Editing a minibinder against a TetR family domain

The target is the transcriptional regulator TetR C-terminal Firmicutes type domain-containing protein.

Target sequence: MNQILSNKELHNYENLCLYFAYFREHKKLINNLINSNLTNLLLERCSEFFHSLFSGMVCNKSYPREIEKYVIEYIAGGYYKVLIEWAKNGMKESDNEMAKIIYSLIV

Starting binder sequence: SKKKMRKKMKKFLKKLKKELEDYIDKNWDKVFKYAEEEDEEEDDDDDGTSSKTKKKKKKKITNDLLEFAQLIINAIIELLQ

Folding the sequences together gives this model.
Amino acid sequence: MNQILSNKELHNYENLCLYFAYFREHKKLINNLINSNLTNLLLERCSEFFHSLFSGMVCNKSYPREIEKYVIEYIAGGYYKVLIEWAKNGMKESDNEMAKIIYSLIV
Amino acid sequence: SKKKMRKKMKKFLKKLKKELEDYIDKNWDKVFKYAEEEDEEEDDDDDGTSSKTKKKKKKKITNDLLEFAQLIINAIIELLQ
């Protein structure tokens, strides 16, 4: 099951688990954001930041620059909306389960 | 580089904070109205809804959004690398 993970894949999976643990530690903060109805505004500002960040700097990307903007929106929007949905439903899945879900969907 | 990313993040968060403060001030009546409904049943008194309570709620909402913005941005950057 986990025998085919490369060192990079294992590192990425461990990072996902760590971030879901961080989000769980901040559950009340996330619920406050949801209840204040400001989650969409925050996503828009974060998306603007990512576009600004990558317009002058290219990380280790294999994508053509013309489609990078769509990749940013796909990954950022998808991850963010899955996180918000998880929080709305009481964070019932474990951090590891959520990391597996994101890894399978985005990575 | 990490130094350039941290500089851009700091600049972004400073700009976001000002924008959130302006947004919350402009739209406070809707937020204050909901806060009054929650506190109204609990206290019965008038002094509990002073300007201190309003300032505290505005600061809490702003801080929550900034803290979350920083956390989610870092998480997504790890995915985009």

All structures and changes in binding described here are computed predictions, not laboratory measurements.

The starting binder is our first template, the design on which edits are made. With Phe12→Met and Leu71→Phe, the predicted interaction roughly keeps the template's strength. Met12, in the first helix, lies against the target's Arg45 and Phe49, as phenylalanine did. Phe71, in the third helix, retains leucine's contacts with the target's Tyr19, Tyr22 and Phe23. Both sites seem to accept another hydrophobic side chain, but edits are carried forward only when they improve on the template.

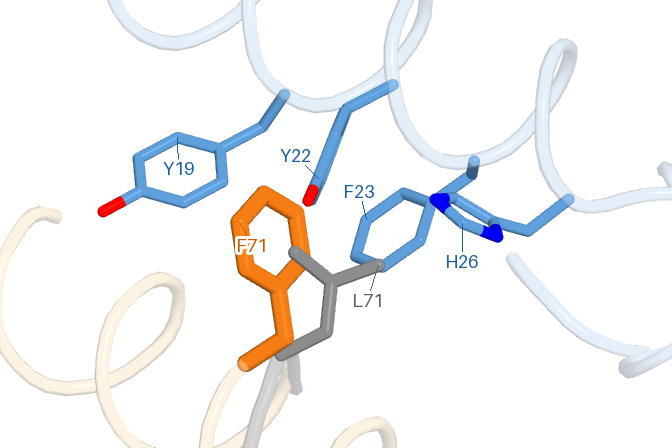
Leu71→Phe, with the old side chain in gray, the new one in orange, and target residues Tyr19, Tyr22, Phe23 and His26 in blue. These views use one predicted model apiece and draw its polar contacts as dashes; some don't hold up in repeat predictions, and the text doesn't count them.

Think of Leu71→Asp, Ile76→Ala and Leu79→Tyr together as a large downgrade to predicted binding. Asp71 holds only Tyr19 of the target's aromatic cluster, and Ala76 keeps target Phe50 while losing target Ala76 and Tyr79. The new tyrosine leaves the pocket formed by the target's Leu16, Ile75, Tyr79 and Ile102 for Ile106. Any of these losses of hydrophobic packing could be responsible.

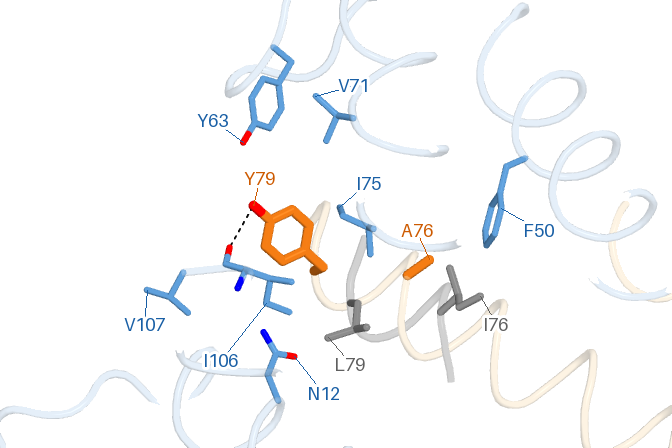
Leu79→Tyr and Ile76→Ala near target Phe50, Ile75 and Ile106.

For the modelled complex, Lys60→Ser with Ile77→Asp is a strongly affinity-reducing change. The binder can no longer be placed reliably, so only the old contacts guide us. Lys60 has no stable partner in the template, whereas Ile77 rests on the target's Phe50 and Leu53. The likelier cause is the cost of stripping water from a carboxylate on that oily surface.

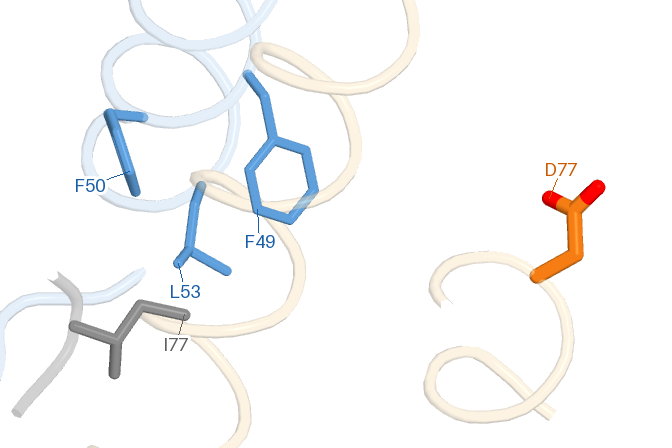
Ile77→Asp laid onto the template's pose, beside target Phe49, Phe50 and Leu53.

The next design carries Met9→Ala, Ile72→Lys and Leu79→Phe, and its affinity is estimated to be far lower than the template's. Ala9 still meets target Phe49, while Phe79 exchanges the target's Ile75 and Ile102 for Asn15 and Tyr19. Ile72 sits among target Phe23, Tyr79 and Tyr80, but lysine lies against Phe50 and Tyr80. A charge among these rings is plausibly costly, though its effect is not isolated.

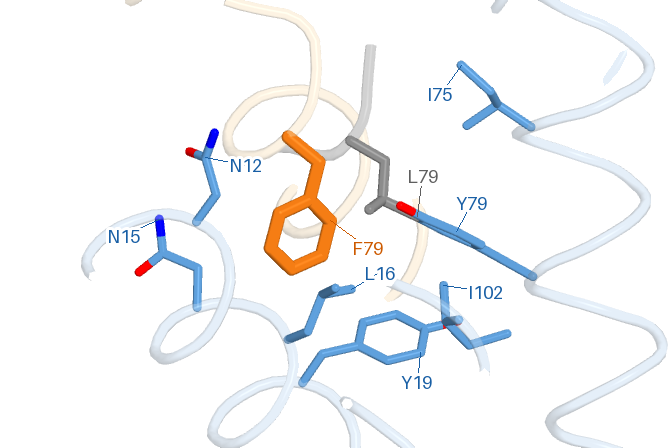
Leu79→Phe among target Asn15, Leu16, Tyr19 and Tyr79.

Once Asp64→Asn and Leu65→Asn are made, the binder is expected to grip the target far more loosely than the template does. No dependable bound structure emerges. In the template, Asp64 touches target Leu29, and Leu65 lies against target Leu33 and Leu38. A polar amide is probably a poor substitute in that cluster of leucines.

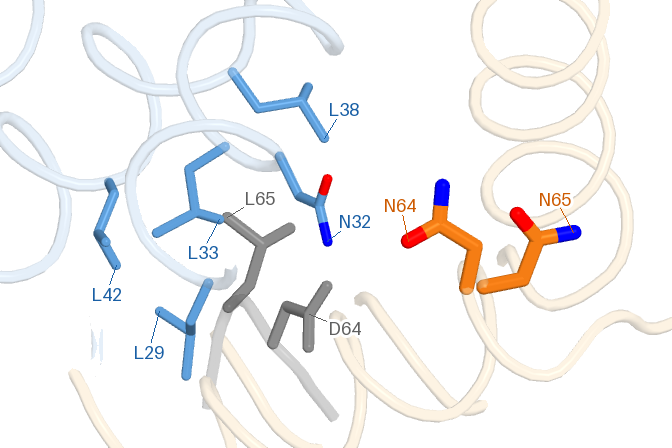
Leu65→Asn and Asp64→Asn laid onto the template's pose, near target Leu29, Leu33 and Leu38.

For the design with Phe68→Trp and Leu79→Arg, the computed strength of binding shrinks sharply. Phe68 fills a pocket lined by the target's Phe23, Leu29, Ile30, Leu33, Leu42, Tyr80 and Leu83. Tryptophan keeps only Phe23, Leu42 and Leu83, suggesting that the larger ring fits badly. Arg79 gives up leucine's hydrophobic pocket and hydrogen-bonds to the backbone of target Ile106, which may also be a poor trade.

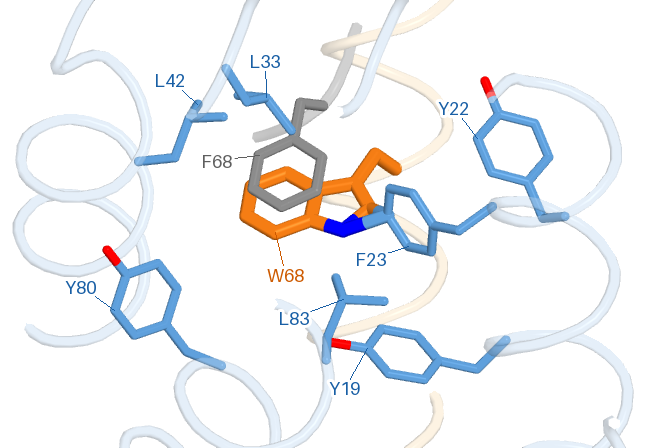
Phe68→Trp among target Phe23, Leu33, Leu42, Tyr80 and Leu83.

With Ile73→Leu and Ala75→Gly, the modelled interaction keeps about the strength of the template, which stays in place. Leu73 covers the same target residues as isoleucine: Cys46, Phe49 and Phe50. Without alanine's methyl group, Gly75 loses target Phe23 and only grazes Tyr19 and Tyr79. That packing may matter little, or a new hydrogen bond from binder Glu67 to target Tyr22 may compensate.

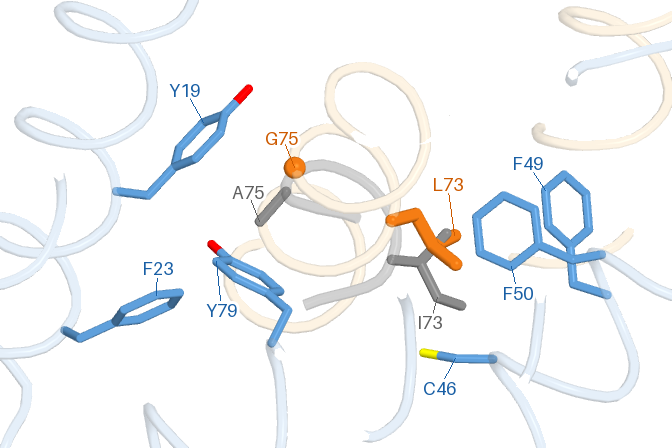
Ile73→Leu and Ala75→Gly with target Tyr19, Cys46, Phe49, Phe50 and Tyr79.

Think of Lys30→Met with Leu71→Val as a predicted upgrade to binding. Lys30 makes no lasting contact, but methionine reaches from the first helix to the target's Asn35 and Ser36. Valine, although smaller than leucine, still touches target Tyr19, Tyr22 and Phe23. The gain may come from extending the interface while preserving this hydrophobic patch, though neither edit can be credited alone. This design becomes the template.

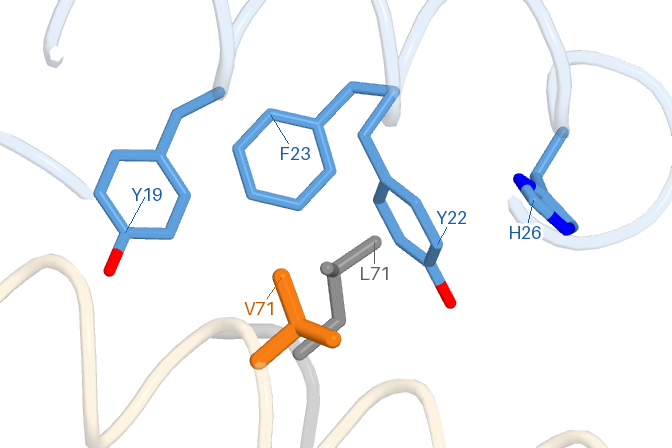
Leu71→Val beside target Tyr19, Tyr22 and Phe23.

In the predicted complex, Met5→Arg, Leu16→Val and Glu37→Gln make an affinity-reducing change. Met5 spans the target's Phe49, Leu53 and Met57, whereas arginine keeps only Leu53. Val16 still meets target Arg45, and Gln37 loses glutamate's faint contact with target Lys28 and Asn32. Reduced hydrophobic cover at position 5 is a reasonable explanation, as is removing a negative charge near that lysine.

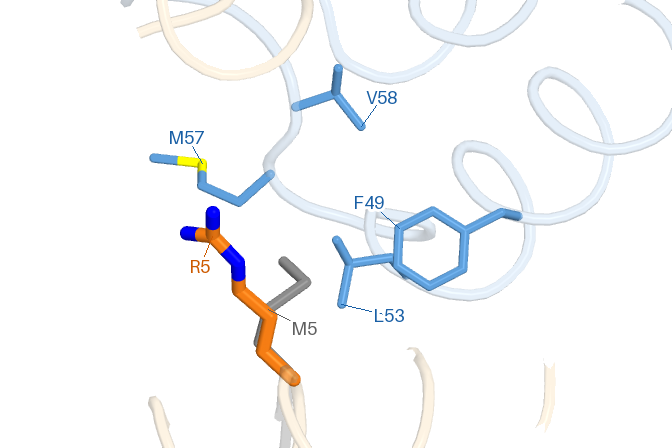
Met5→Arg near target Phe49, Leu53 and Met57.

With Phe12→Gly, Asp64→Asn and Phe68→Ala, affinity is estimated to be much lower than the template's. Gly12 loses target Arg45 and scarcely reaches Phe49, while Asn64 stays on target Leu29. Ala68 retains the target's Phe23 and Leu29 but falls short of Ile30, Leu33, Leu42 and Leu83. Removing both aromatic rings probably leaves too much nonpolar surface unfilled.

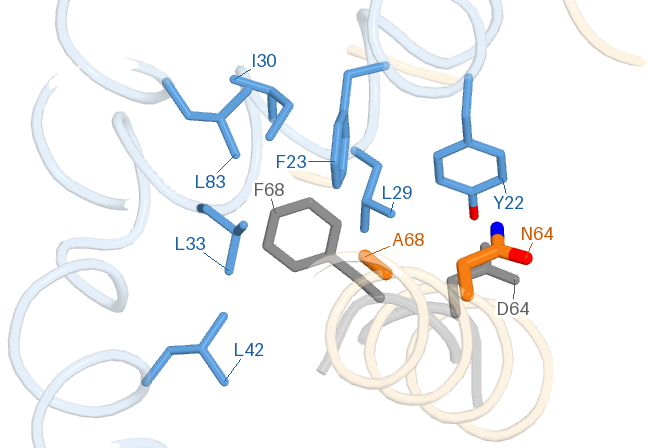
Phe68→Ala and Asp64→Asn with target Phe23, Leu29, Ile30, Leu33 and Leu42.

Once Tyr34→Phe and Leu79→Ala are made, the binder is predicted to grip about as tightly as the template does. Phe34, in a loop, loses tyrosine's contacts with target Leu29 and Asn32, and Ala79 touches only target Tyr79. The contacts do not explain why so much lost packing costs so little, but filling the pocket at position 79 appears optional. Neither edit is kept.

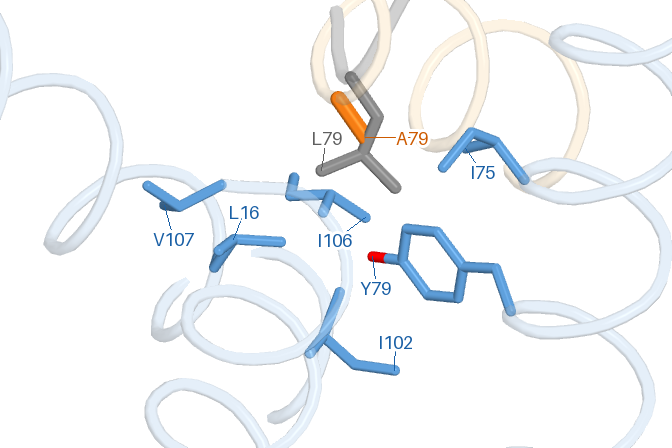
Leu79→Ala among target Leu16, Ile75, Tyr79 and Ile102.

For the design with Tyr23→Asp, Glu67→Asp and Ile73→Gly, predicted binding strength shrinks greatly. Tyr23 hydrogen-bonds to the backbone of target Ser36 and leans on Leu38; aspartate instead meets Leu41 and forms a salt bridge with Arg45. The shorter Asp67 loses the hydrogen bond to target Tyr22, and Gly73 gives up nearly all the packing on target Cys46, Phe49 and Phe50. The whole binder shifts, and the new salt bridge apparently cannot repay these losses.

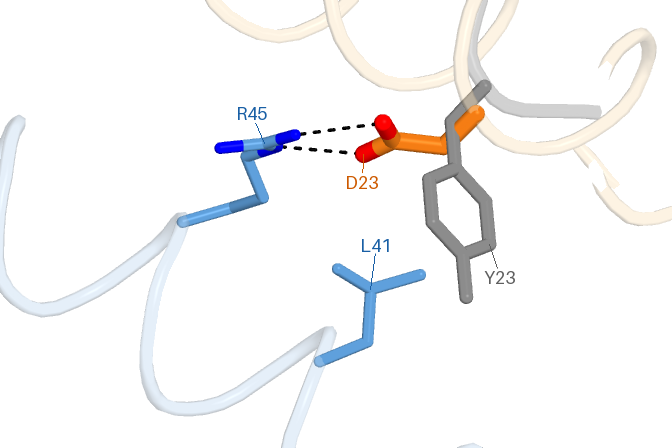
Tyr23→Asp near target Leu41 and Arg45, with the old binder laid onto the new pose.

With Glu40→Lys, Ile61→Arg and Ala75→Ser, the computed interaction gains strength over the template. Position 40 has no regular partner before or after, while Arg61 reaches target Asn32, which isoleucine did not. Ser75 keeps alanine's contacts with target Tyr19 and Tyr79 and adds a hydrogen bond to Tyr79. A small hydroxyl-bearing side chain seems well suited beside these tyrosines, although the edits share the credit. All three enter the new template.

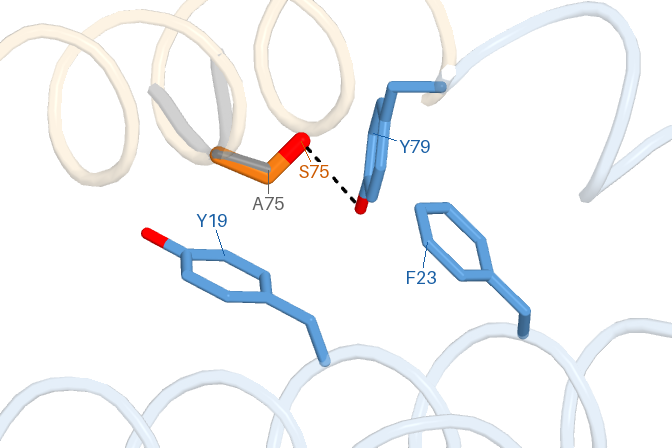
Ala75→Ser beside target Tyr19, Phe23 and Tyr79.

Think of Arg6→Met with Glu78→Gln as a downgrade to expected binding. Neither side chain at position 6 steadily engages the target. Glu78 hydrogen-bonds to target Asn15 and lies against Tyr19; glutamine still touches Asn15, but leaves Tyr19 and bonds to the backbone of Asn12 instead. Binder Arg61 also loses target Asn32. The carboxylate may be the better partner for Asn15, though an indirect effect of Met6 remains possible.

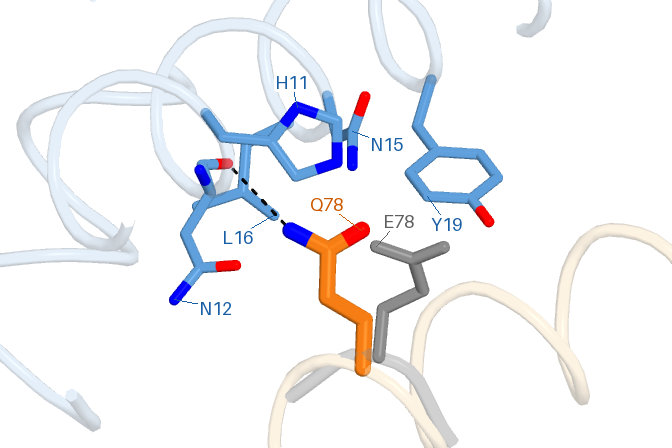
Glu78→Gln near target Asn12, Asn15 and Tyr19.

For the modelled complex, Ile73→Leu with Glu78→Gln is a severely affinity-reducing change. There is no trustworthy bound arrangement to inspect. Leu73 earlier preserved the contacts with target Cys46, Phe49 and Phe50, so suspicion falls on losing glutamate's bond to target Asn15. The known contacts do not account for the size of the drop.

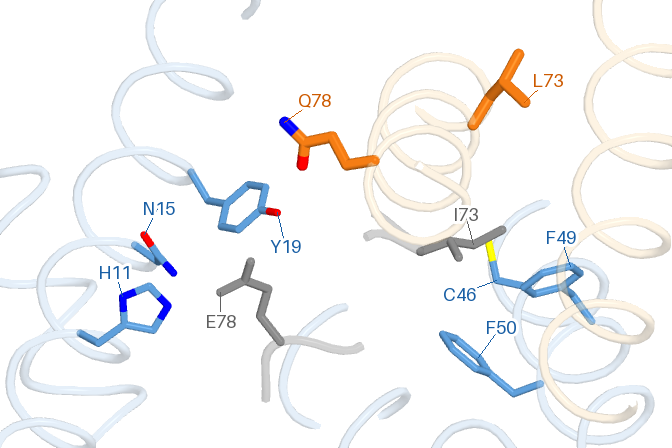
Glu78→Gln and Ile73→Leu laid onto the template's pose, with target Asn15, Tyr19, Phe49 and Phe50.

The affinity of the design with Val71→Gln and Ile72→Val is estimated to be far below the template's. Its position on the target is uncertain. Glutamine would bring a polar group to the target's Tyr19, Tyr22 and Phe23, where leucine, phenylalanine and valine have been accepted. Valine at 72 would offer less bulk to target Phe23 and Tyr80. Either could loosen the middle of the interface.

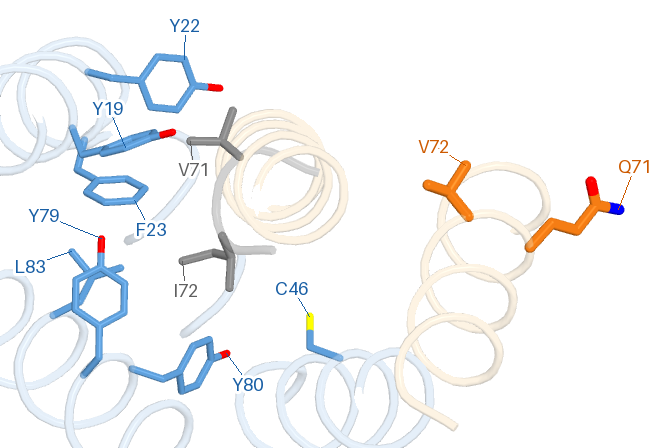
Ile72→Val and Val71→Gln laid onto the template's pose, with target Tyr19, Tyr22, Phe23 and Tyr80.

Once Asp64→Ala and Leu65→Asn are made, the binder is expected to hold the target much more loosely than the template does. Both original residues touch target Leu29, and the edited binder finds no convincing placement. Asn65 has now accompanied a large loss with different edits at position 64, which suggests that leucine matters. However, both designs also remove Asp64.

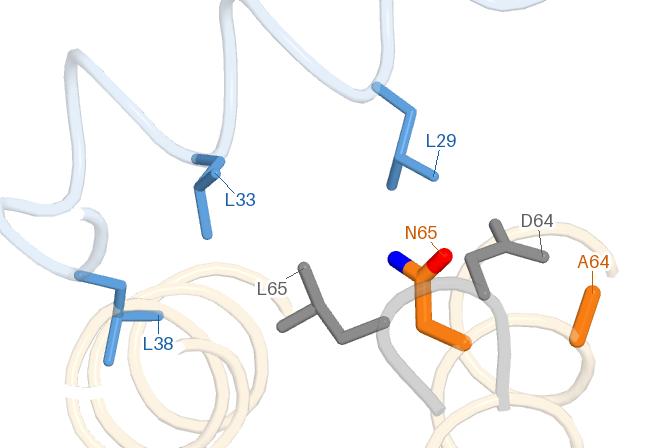
Leu65→Asn and Asp64→Ala laid onto the template's pose, near target Leu29, Leu33 and Leu38.

For the design with Glu38→Leu, Ala69→Val and Ile72→Leu, predicted binding strength shrinks steeply. The new contacts cannot be read with confidence. In the template, Glu38 has no steady partner, Ala69 meets target Leu42, and Ile72 meets target Phe23 and Tyr80. Extra bulk at 69 or altered branching at 72 may spoil a close fit, even though both remain hydrophobic.

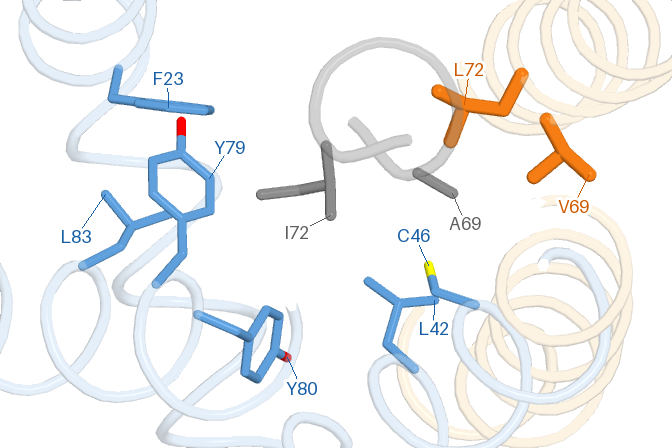
Ile72→Leu and Ala69→Val laid onto the template's pose, with target Phe23, Leu42 and Tyr80.

The best design overall carries Lys30→Met, Glu40→Lys, Ile61→Arg, Leu71→Val and Ala75→Ser. It is predicted to bind better than the starting binder, and its interface is modelled with confidence.

Final binder sequence: SKKKMRKKMKKFLKKLKKELEDYIDKNWDMVFKYAEEEDKEEDDDDDGTSSKTKKKKKKKRTNDLLEFAQVIINSIIELLQ

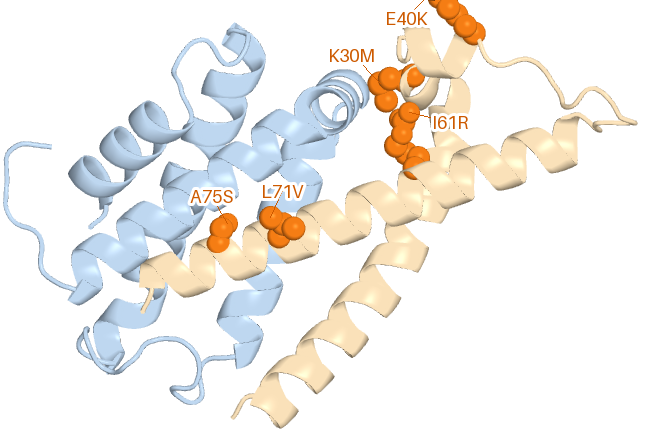
The final complex, with the target in pale blue, the binder in pale orange, and side chains that differ from the start as orange spheres.

The predictions favor a binder whose third helix presents a closely fitted hydrophobic face. At its center, Phe68 fills the pocket around target Phe23, Leu33 and Leu42, and Ile72 meets target Phe23 and Tyr80. Binder Ile73, Ile76 and Ile77 gather around target Phe50, while Leu65 and a small Ala69 complete the face. Position 71 accepts hydrophobic side chains of several sizes, and position 75 suits a small one, with serine adding a bond to target Tyr79. Position 79 tolerates alanine, whereas larger replacements for leucine appear only in much poorer designs.

Around this core, the predictions favor nonpolar side chains at binder positions 5 and 12 over target Phe49, and they are consistent with added edge contacts from Met30 and Arg61. They also favor keeping Asp64 and the hydrogen bonds from binder Tyr23, Glu67 and Glu78 to target Ser36, Tyr22 and Asn15, respectively. They argue against charges or amides at 65, 71, 72 and 77, against cutting 68, 73 or 76 down to alanine or glycine, and against enlarging Phe68 or reshaping Ile72. Because every design combines edits, each of these preferences remains an inference.